Mutational analysis of a nanobody against a PTS EIIB domain

The nanobody covers a patch of β-strands and adjoining loops, where exposed hydrophobic side chains lie beside an arginine-bearing region and a cysteine-containing loop. This surface belongs to the EIIB type-1 domain of the PTS system beta-glucoside-specific EIIBCA component of Dickeya chrysanthemi. All structures and binding effects here are computed, not measured, and may be mistaken.

Target sequence: MNYETLASEIRDGVGGQENIISVIHCATRLRFKLRDNTNANADALKNNPGIIMVVESGGQFQVVVGNQVADVYQALLSLDGMARFS

Starting nanobody: ELQLVESGGGLVQAGGSLTVSCAASGDVSGIFSMGWSRQAPGKERELVAEIFVNGGTLYADTVKGRFTISRDNAKNTLYLQMNSLKPEDTAMYYCAANTDPSADEFQHWGQGTQVTVSG

The two are predicted to dock like this:
């Protein structure tokens, strides 16, 4: 599966690469540390059919994508300007 | 304290259908998601389906298109409708709940209900 479009929509939805301090993933979620959560467009993320849920908790901005999260994470790191988060 | 009690398990022929239910009681206000996991003899427990407070759902690939998770919030009851059952679906089915929005795991578990698919 190609997750480039979803990854790009997530990057933009969290406020772009300049709003990202760090990103990791767990079993189903991308876990972002953002410079400013108010720069994220949580409504756009919540309405994306590739995204199950958005959670702001534990000092993280989390995007639940499901079992394919590792593939989405790799696609995210492959976007222009995102390799520095690896 | 949150308590989860499963019911509805039983013996069913391959190709058949079965619904299992999970009644949640106690402190239900903190539930972020609920789900079903299953464990077959000699195998690791695996997530089958999960439903989040916003209604979003997630399914294991092995059950997509055959199983449907749903929740009745008024009754605090979780359901798993299982169609087109196969012998490999035979397992103990556990109801579980996640009450920590930051966690990617369940903290509360029922005792399980056995589903056996013959044929």
């Amino acid at each position: 599966m190609n997750y480039e479009t979803l990854a790009s929509e997530i990057r933009d939805g969290v406020g772009g690469q300049e709003n990202i301090i760090s990103v990791i993933h767990c079993a189903t979620r991308l876990r972002f540390k953002l410079r400013d959560n108010t720069n994220a467009n949580a409504d756009a993320l919540k309405n994306n059919p590739g995204i199950i849920m958005v959670v702001e908790s534990g000092g993280q901005f989390q995007v639940v994508v499901g079992n394919q999260v590792a593939d989405v994470y790799q696609a995210l790191l492959s976007l222009d300007g995102m390799a520095r988060f690896s | 304290e949150l308590q989860l009690v499963e019911s509805g398990g039983g013996l069913v022929q391959a190709g058949g259908s079965l619904t299992v239910s999970c009644a949640a009681s106690g402190d239900v206000s903190g539930i972020f998601s609920m789900g079903w996991s299953r464990q077959a003899p000699g195998k690791e427990r695996e997530l089958v389906a999960e439903i989040f407070v916003n209604g979003g759902t997630l399914y294991a690939d092995t059950v997509k298109g055959r199983f449907t998770i749903s929740r009745d919030n008024a009754k605090n009851t979780l359901y798993l409708q299982m169609n087109s059952l196969k012998p490999e679906d035979t397992a103990m089915y556990y109801c579980a709940a996640n009450t920590d929005p930051s966690a990617d795991e369940f903290q509360h578990w029922g005792q399980g209900t056995q589903v056996t698919v013959s044929g």

Numbering is sequential along each chain and follows no antibody scheme. Residues are the nanobody's unless marked as the target's. Initially, Phe32 in CDR1 and Phe52, Asn54 and Leu58 in CDR2 cover the area around target Ile52 and Met53, while CDR3 runs along target Arg29 and Arg31 to the Cys26–Thr28 loop. Each variant is built on the reference, the best design up to that point.

(1) Gly30→Arg + Ser102→Ala. Gly30 in CDR1 has no lasting contact; Ser102 in CDR3 rests against target Ser57 and hydrogen-bonds through its backbone to target Arg31. Predicted affinity is essentially unchanged, and the reference stays. Arg30 finds no stable partner and Ala102 keeps the serine's contacts, suggesting that the hydroxyl is dispensable.

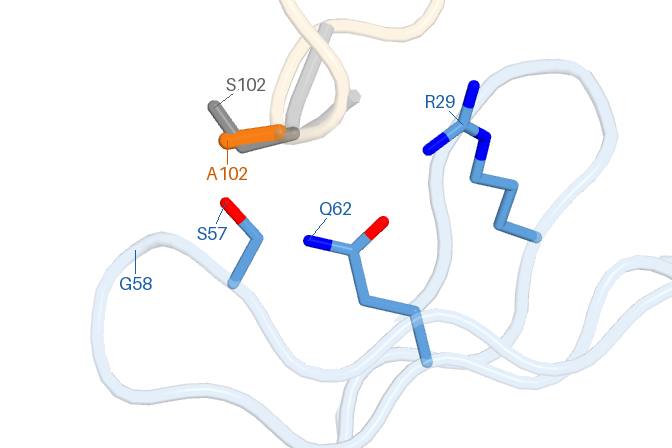
Ser102→Ala, with the old side chain gray, the new one orange, and target Arg29, Ser57 and Gln62 blue. Dashes in these pictures mark polar contacts in a single prediction; only those that persist from model to model count as bonds in the text.

(2) Ala103→Ser + Asp104→Glu. In CDR3, the Ala103 backbone bonds to target Arg29. Asp104 touches target Cys26, Thr28 and Arg29, hydrogen-bonding to that loop's Ala27–Thr28 backbone and Thr28 hydroxyl. The modelled interface improves, and this variant becomes the reference. The hydrogen bonds persist, while Glu104 now lies against target Ala27 instead of Arg29. Its longer side chain may seat the carboxylate better, although Ser103 could also contribute.

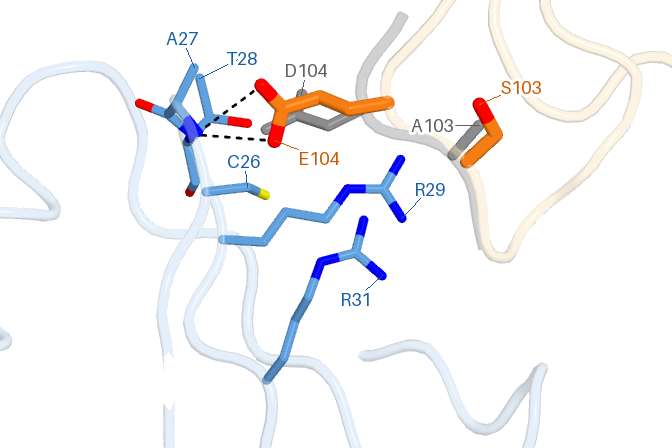
Ala103→Ser + Asp104→Glu beside target Cys26, Ala27, Thr28 and Arg29.

(3) Phe32→Asn + Val53→Tyr. Phe32 covers target Met53 and Val55, while Val53 in CDR2 only grazes that methionine. The variant is predicted to bind worse and is dropped. Tyr53 leans on target Met53, but Asn32 has no stable contact, and Glu104 shifts its packing from target Thr28 to Arg29. The tyrosine probably cannot replace the hydrophobic cover lost with Phe32.

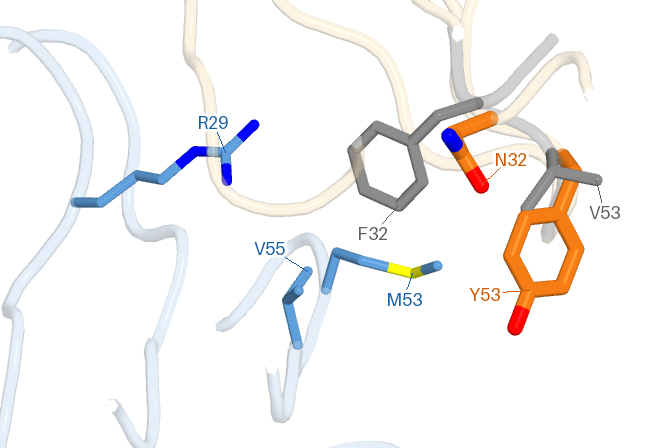
Phe32→Asn + Val53→Tyr with target Arg29, Met53 and Val55.

(4) Thr57→Ser + Glu104→Ala. Thr57 in CDR2 brushes target Ile52, and Glu104 is hydrogen-bonded to the target's Cys26–Thr28 loop. Predicted affinity decreases, so the reference stands. Ser57 remains peripheral, Ala104 touches only target Arg29, and a backbone bond from Tyr59 to target Asn67 disappears. Loss of the carboxylate's hydrogen bonds is the likeliest cause.

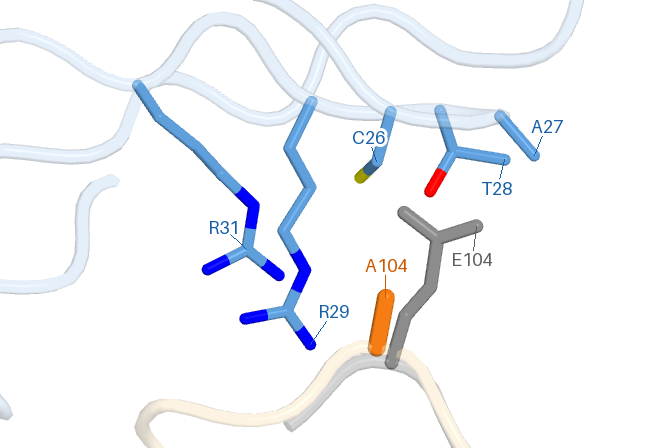
Glu104→Ala at target Cys26, Ala27, Thr28 and Arg29.

(5) Phe32→Ile + Glu104→Gln. The original ring lies on target Met53 and Val55, and the carboxylate bonds to target Ala27 and Thr28. The pair is computed to be strongly unfavorable and is not kept. No reliable binding geometry emerges, so the effects of removing the ring and the charge cannot be traced to contacts.

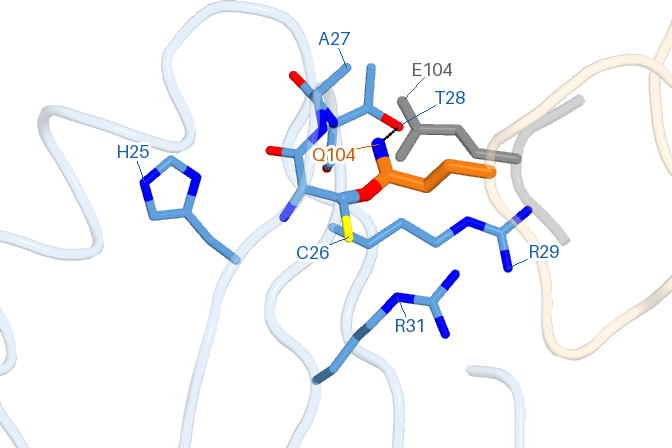
Glu104→Gln with the target segment from His25 to Arg29.

(6) Asn54→Arg + Pro101→Asp. Asn54 bonds to the backbone of target Ile52 and touches target Met53; the Pro101 backbone in CDR3 bonds to target Arg29. The modelled interaction gets much weaker, and the reference is retained. Asp101 keeps the backbone bond, touches target Val55 and bonds to target Ser57. Arg54, however, loses the asparagine's hydrogen bond and approaches target Lys46, where repulsion between positive charges may help outweigh those gains.

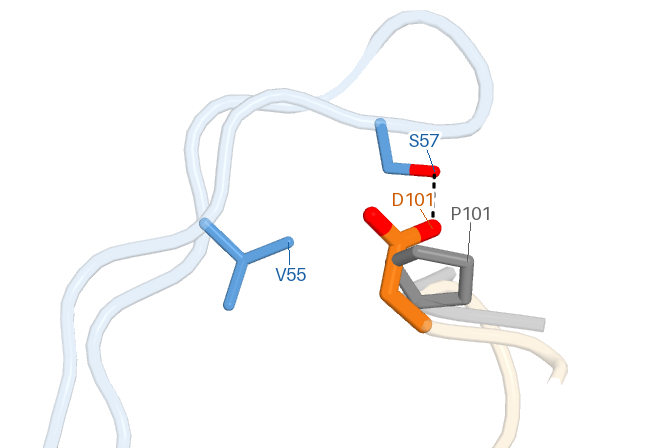
Pro101→Asp near target Val55 and Ser57.

(7) Ser102→Thr + Glu104→Gln. Ser102 contacts target Arg31 and Ser57, while Glu104 occupies the target's Cys26–Thr28 loop. Predicted affinity decreases sharply, and neither mutation is kept. Thr102 adds a backbone bond to target Gln62; Gln104 retains the hydrogen bonds but loses packing against target Thr28. These small changes explain little. A neutral amide may suit the loop's backbone NH groups less well than an anion, or the branched threonine may strain CDR3.

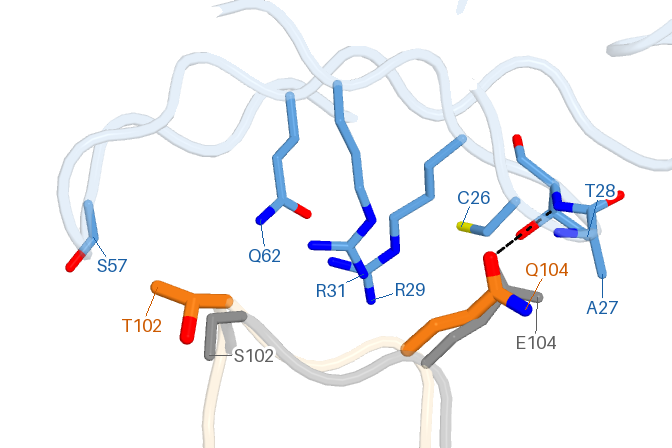
Ser102→Thr + Glu104→Gln with target Cys26 to Arg29, Ser57 and Gln62.

(8) Gly56→Asn. Gly56 in CDR2 makes only glancing contact with target Ile52. This variant is predicted to bind better and becomes the reference. Asn56 rests against target Ile52 and hydrogen-bonds to its backbone; Leu58 also gains contact with target Gly66, and Glu104 with target Arg29. The gain belongs to this single mutation, probably because the amide reaches an exposed backbone group that glycine cannot.

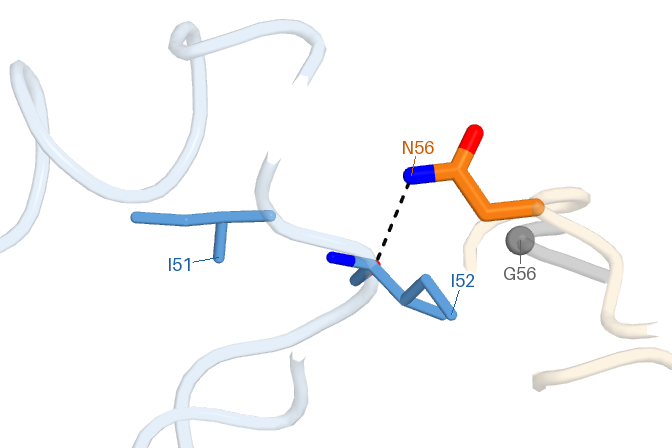
Gly56→Asn beside target Ile51 and Ile52.

(9) Pro101→Gln + Glu104→Tyr. Pro101 makes a backbone bond to target Arg29, and Glu104 bonds to target Ala27 and Thr28. The modelled interface deteriorates severely, leaving the reference in place. The nanobody cannot be positioned with confidence. A bulky ring may not fit the carboxylate's site, and removing proline may loosen CDR3.

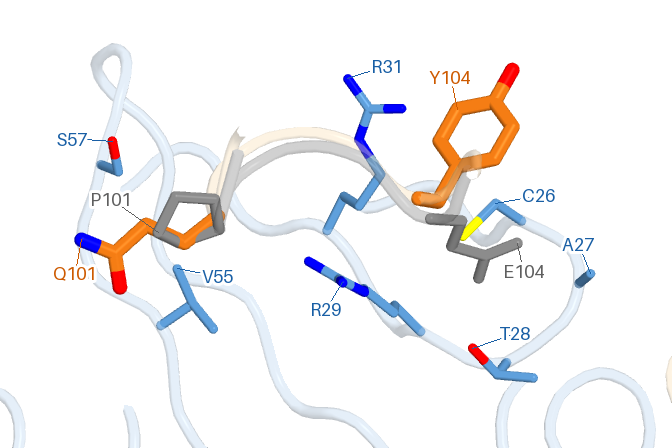
Pro101→Gln + Glu104→Tyr with target Cys26 to Arg29, Val55 and Ser57.

(10) Phe32→Glu + Leu58→Ser. Phe32 sits on target Met53 and Val55, and Leu58 on target Thr28, Ile52 and Gly66. Predicted to bind far worse, the variant is discarded. Its placement is uncertain, but both mutations put polar groups against largely nonpolar surface, which plausibly sacrifices hydrophobic burial.

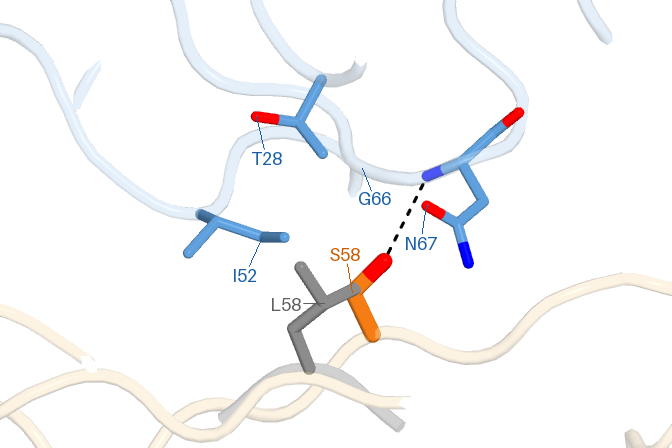
Leu58→Ser among target Thr28, Ile52, Gly66 and Asn67.

(11) Tyr59→Leu + Ser102→Pro. Through their backbones, Tyr59 in CDR2 bonds to target Asn67 and Ser102 to target Arg31 and Gln62; the serine also touches target Ser57. The modelled interaction gets stronger, and both mutations enter the reference. The contacts are unchanged and do not explain the gain. Proline may hold CDR3 in its bound shape, but its effect is not separated from that of Leu59.

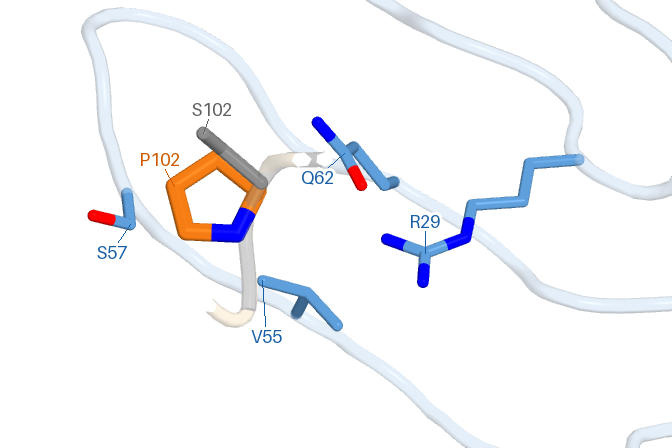
Ser102→Pro near target Arg29, Val55, Ser57 and Gln62.

(12) Ser103→Gly. Ser103 engages target Arg29 through a backbone hydrogen bond. The mutation is computed to be highly unfavorable, and serine stays. Gly103 preserves the bond, and Glu104 even gains a salt bridge to target Arg29, so the contacts offer no explanation. Glycine's flexibility may make CDR3 costlier to order.

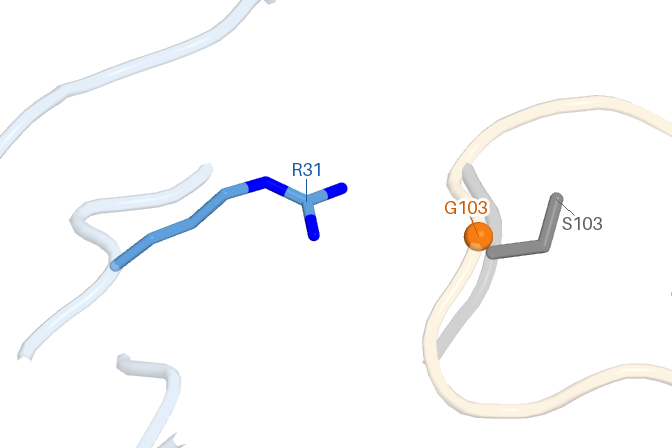
Ser103→Gly beside target Arg31.

(13) Asn56→Ile + Pro101→Val. Asn56 bonds to the backbone of target Ile52, and the Pro101 backbone to target Arg29. A large decrease in predicted affinity follows, and the reference holds. No dependable model of the complex results. Isoleucine cannot make the amide's hydrogen bond and valine lacks proline's constraint; either could be responsible.

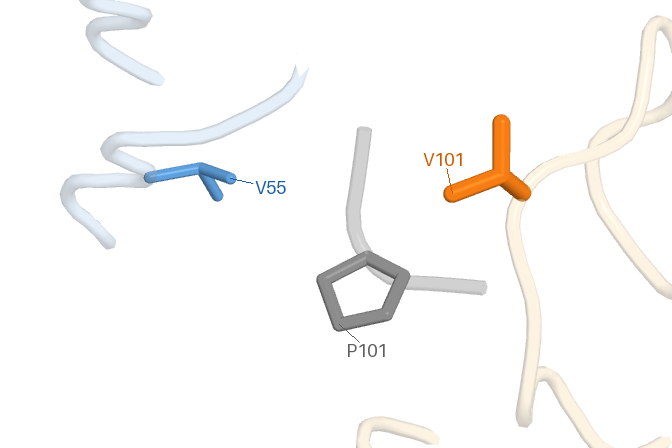
Pro101→Val near target Val55, with the variant superimposed on the earlier design's pose.

(14) Asn54→Tyr + Thr57→Val. Asn54 contacts target Met53 and bonds to the backbone of target Ile52, a residue that Thr57 scarcely reaches. The modelled interface deteriorates markedly, and the variant is set aside. Tyr54 still touches the methionine but loses the hydrogen bond, Val57 stays marginal, and Leu59 no longer bonds to target Asn67. The larger ring may displace CDR2.

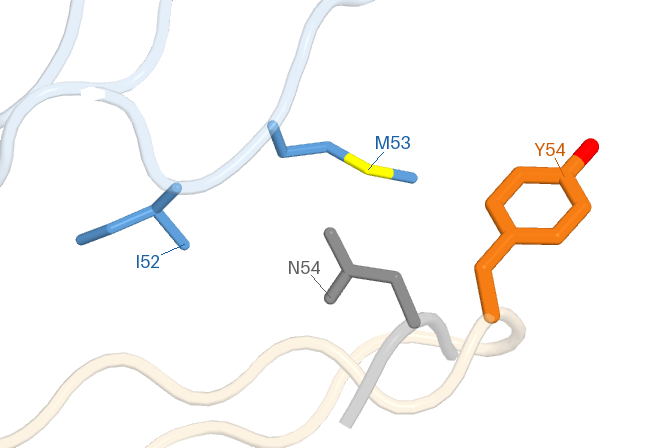
Asn54→Tyr with target Ile52 and Met53.

(15) Phe32→Met + Phe52→Gly. Both rings touch target Met53, with Phe32 extending to target Val55 and Phe52 to target Ile52. The variant is predicted to bind much worse and is not adopted. Its orientation on the target is unresolved. Removing the Phe52 side chain probably leaves a cavity over the hydrophobic patch, and Met32 may add to the loss.

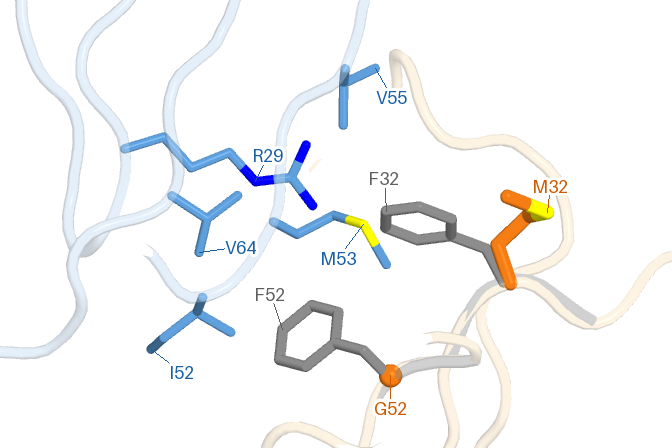
Phe32→Met + Phe52→Gly, overlaid on the earlier design's pose, with target Ile52, Met53, Val55 and Val64.

(16) Leu58→Tyr + Leu59→Thr. Leu58 lies against target Thr28 and Ile52, and the Leu59 backbone bonds to target Asn67. The modelled interaction gets far weaker, so both leucines remain. Tyr58 instead meets target Gly66 and Asn67, hydrogen-bonding to the latter, while Thr59 loses the backbone bond and Pro102 gains contact with target Gly58. These new contacts apparently do not repay the lost packing and backbone bond.

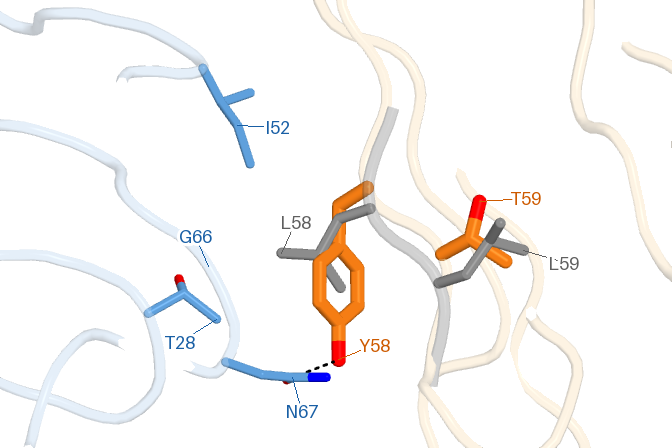
Leu58→Tyr + Leu59→Thr among target Thr28, Ile52, Gly66 and Asn67.

(17) Pro102→Val + Glu104→Trp. Pro102 contacts target Arg31, Ser57 and Gln62, and Glu104 spans target Cys26 to Arg29. Predicted affinity decreases steeply, and the reference is unchanged. The model settles on no trustworthy arrangement. Tryptophan is bulky and cannot accept hydrogen bonds as a carboxylate does, which may be compounded by losing proline's rigidity.

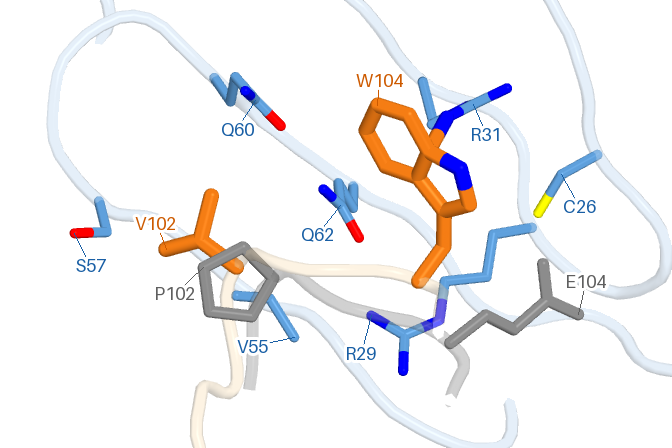
Pro102→Val + Glu104→Trp with target Cys26, Arg29, Arg31, Ser57 and Gln62.

(18) Leu58→Tyr + Glu104→Trp. Leu58 touches target Thr28 and Ile52, while Glu104 bonds to target Ala27 and Thr28. This combination is computed to be very unfavorable and is dropped. No contacts can be assigned reliably. Large aromatic side chains at both positions may crowd the surface around target Thr28.

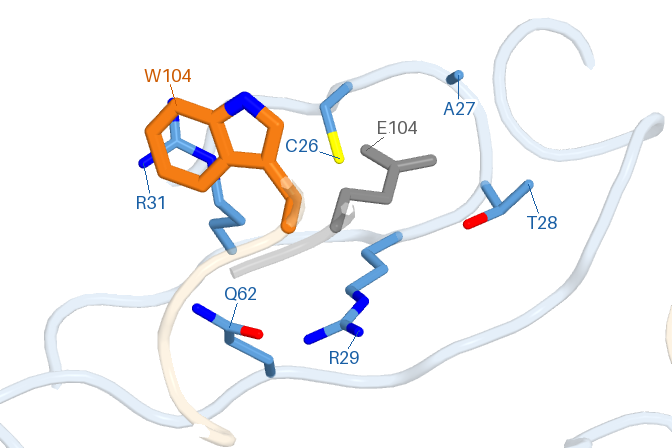
Glu104→Trp beside target Cys26 to Arg29, Arg31 and Gln62.

(19) Phe32→Met. Phe32 bridges target Met53 and Val55. The modelled interaction gets weaker, and phenylalanine is retained. Met32 reaches only target Met53, and Asn54 loses its contact with that residue. A flexible chain seems to cover this patch less fully than a flat ring, despite being hydrophobic.

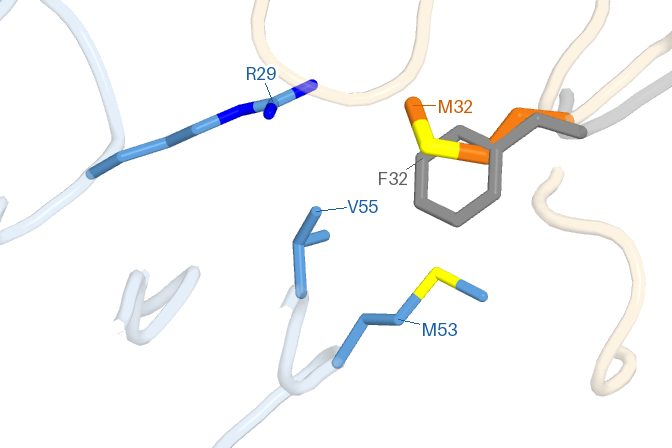
Phe32→Met near target Arg29, Met53 and Val55.

The best design overall is variant 11, which carries Gly56→Asn + Tyr59→Leu + Ser102→Pro + Ala103→Ser + Asp104→Glu. It is predicted to bind far better than the starting nanobody, and its interface is modelled with confidence.

Final nanobody: ELQLVESGGGLVQAGGSLTVSCAASGDVSGIFSMGWSRQAPGKERELVAEIFVNGNTLLADTVKGRFTISRDNAKNTLYLQMNSLKPEDTAMYYCAANTDPPSEEFQHWGQGTQVTVSG

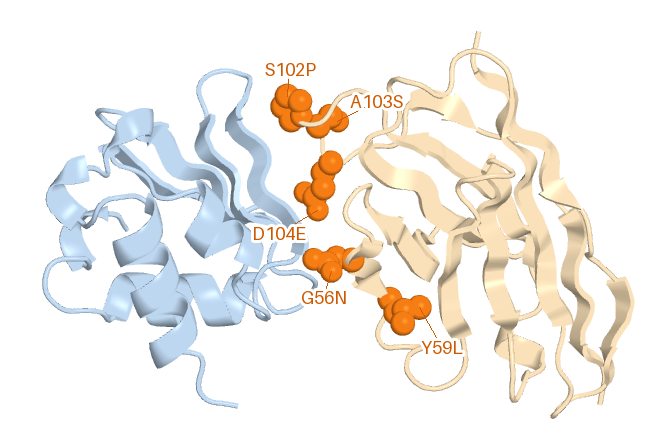
The final complex, with the target pale blue, the nanobody pale orange, and side chains that differ from the start as orange spheres.

At the target's Cys26–Thr28 loop, the predictions favor a carboxylate, supplied by Glu104. Every variant with alanine, glutamine or an aromatic residue there fares worse, although each also carries another mutation. Positions 101–103 hydrogen-bond through their backbone to target Arg29, Arg31 and Gln62, and appear to need compact side chains that limit flexibility. Pro–Pro–Ser is favored, and glycine at 103 is strongly disfavored.

Over target Ile52, Met53 and Val55, the predictions favor hydrophobic cover from Phe32, Phe52 and Leu58, with the small amides Asn54 and Asn56 bonding to the target Ile52 backbone and the backbone of Leu59 to target Asn67. Single mutations support Phe32 and Asn56; the other preferences rest on paired changes. The predictions argue against polar or truncated replacements in the hydrophobic cover, bulky rings at 54, 58 or 104, and positive charge at 54, near target Lys46.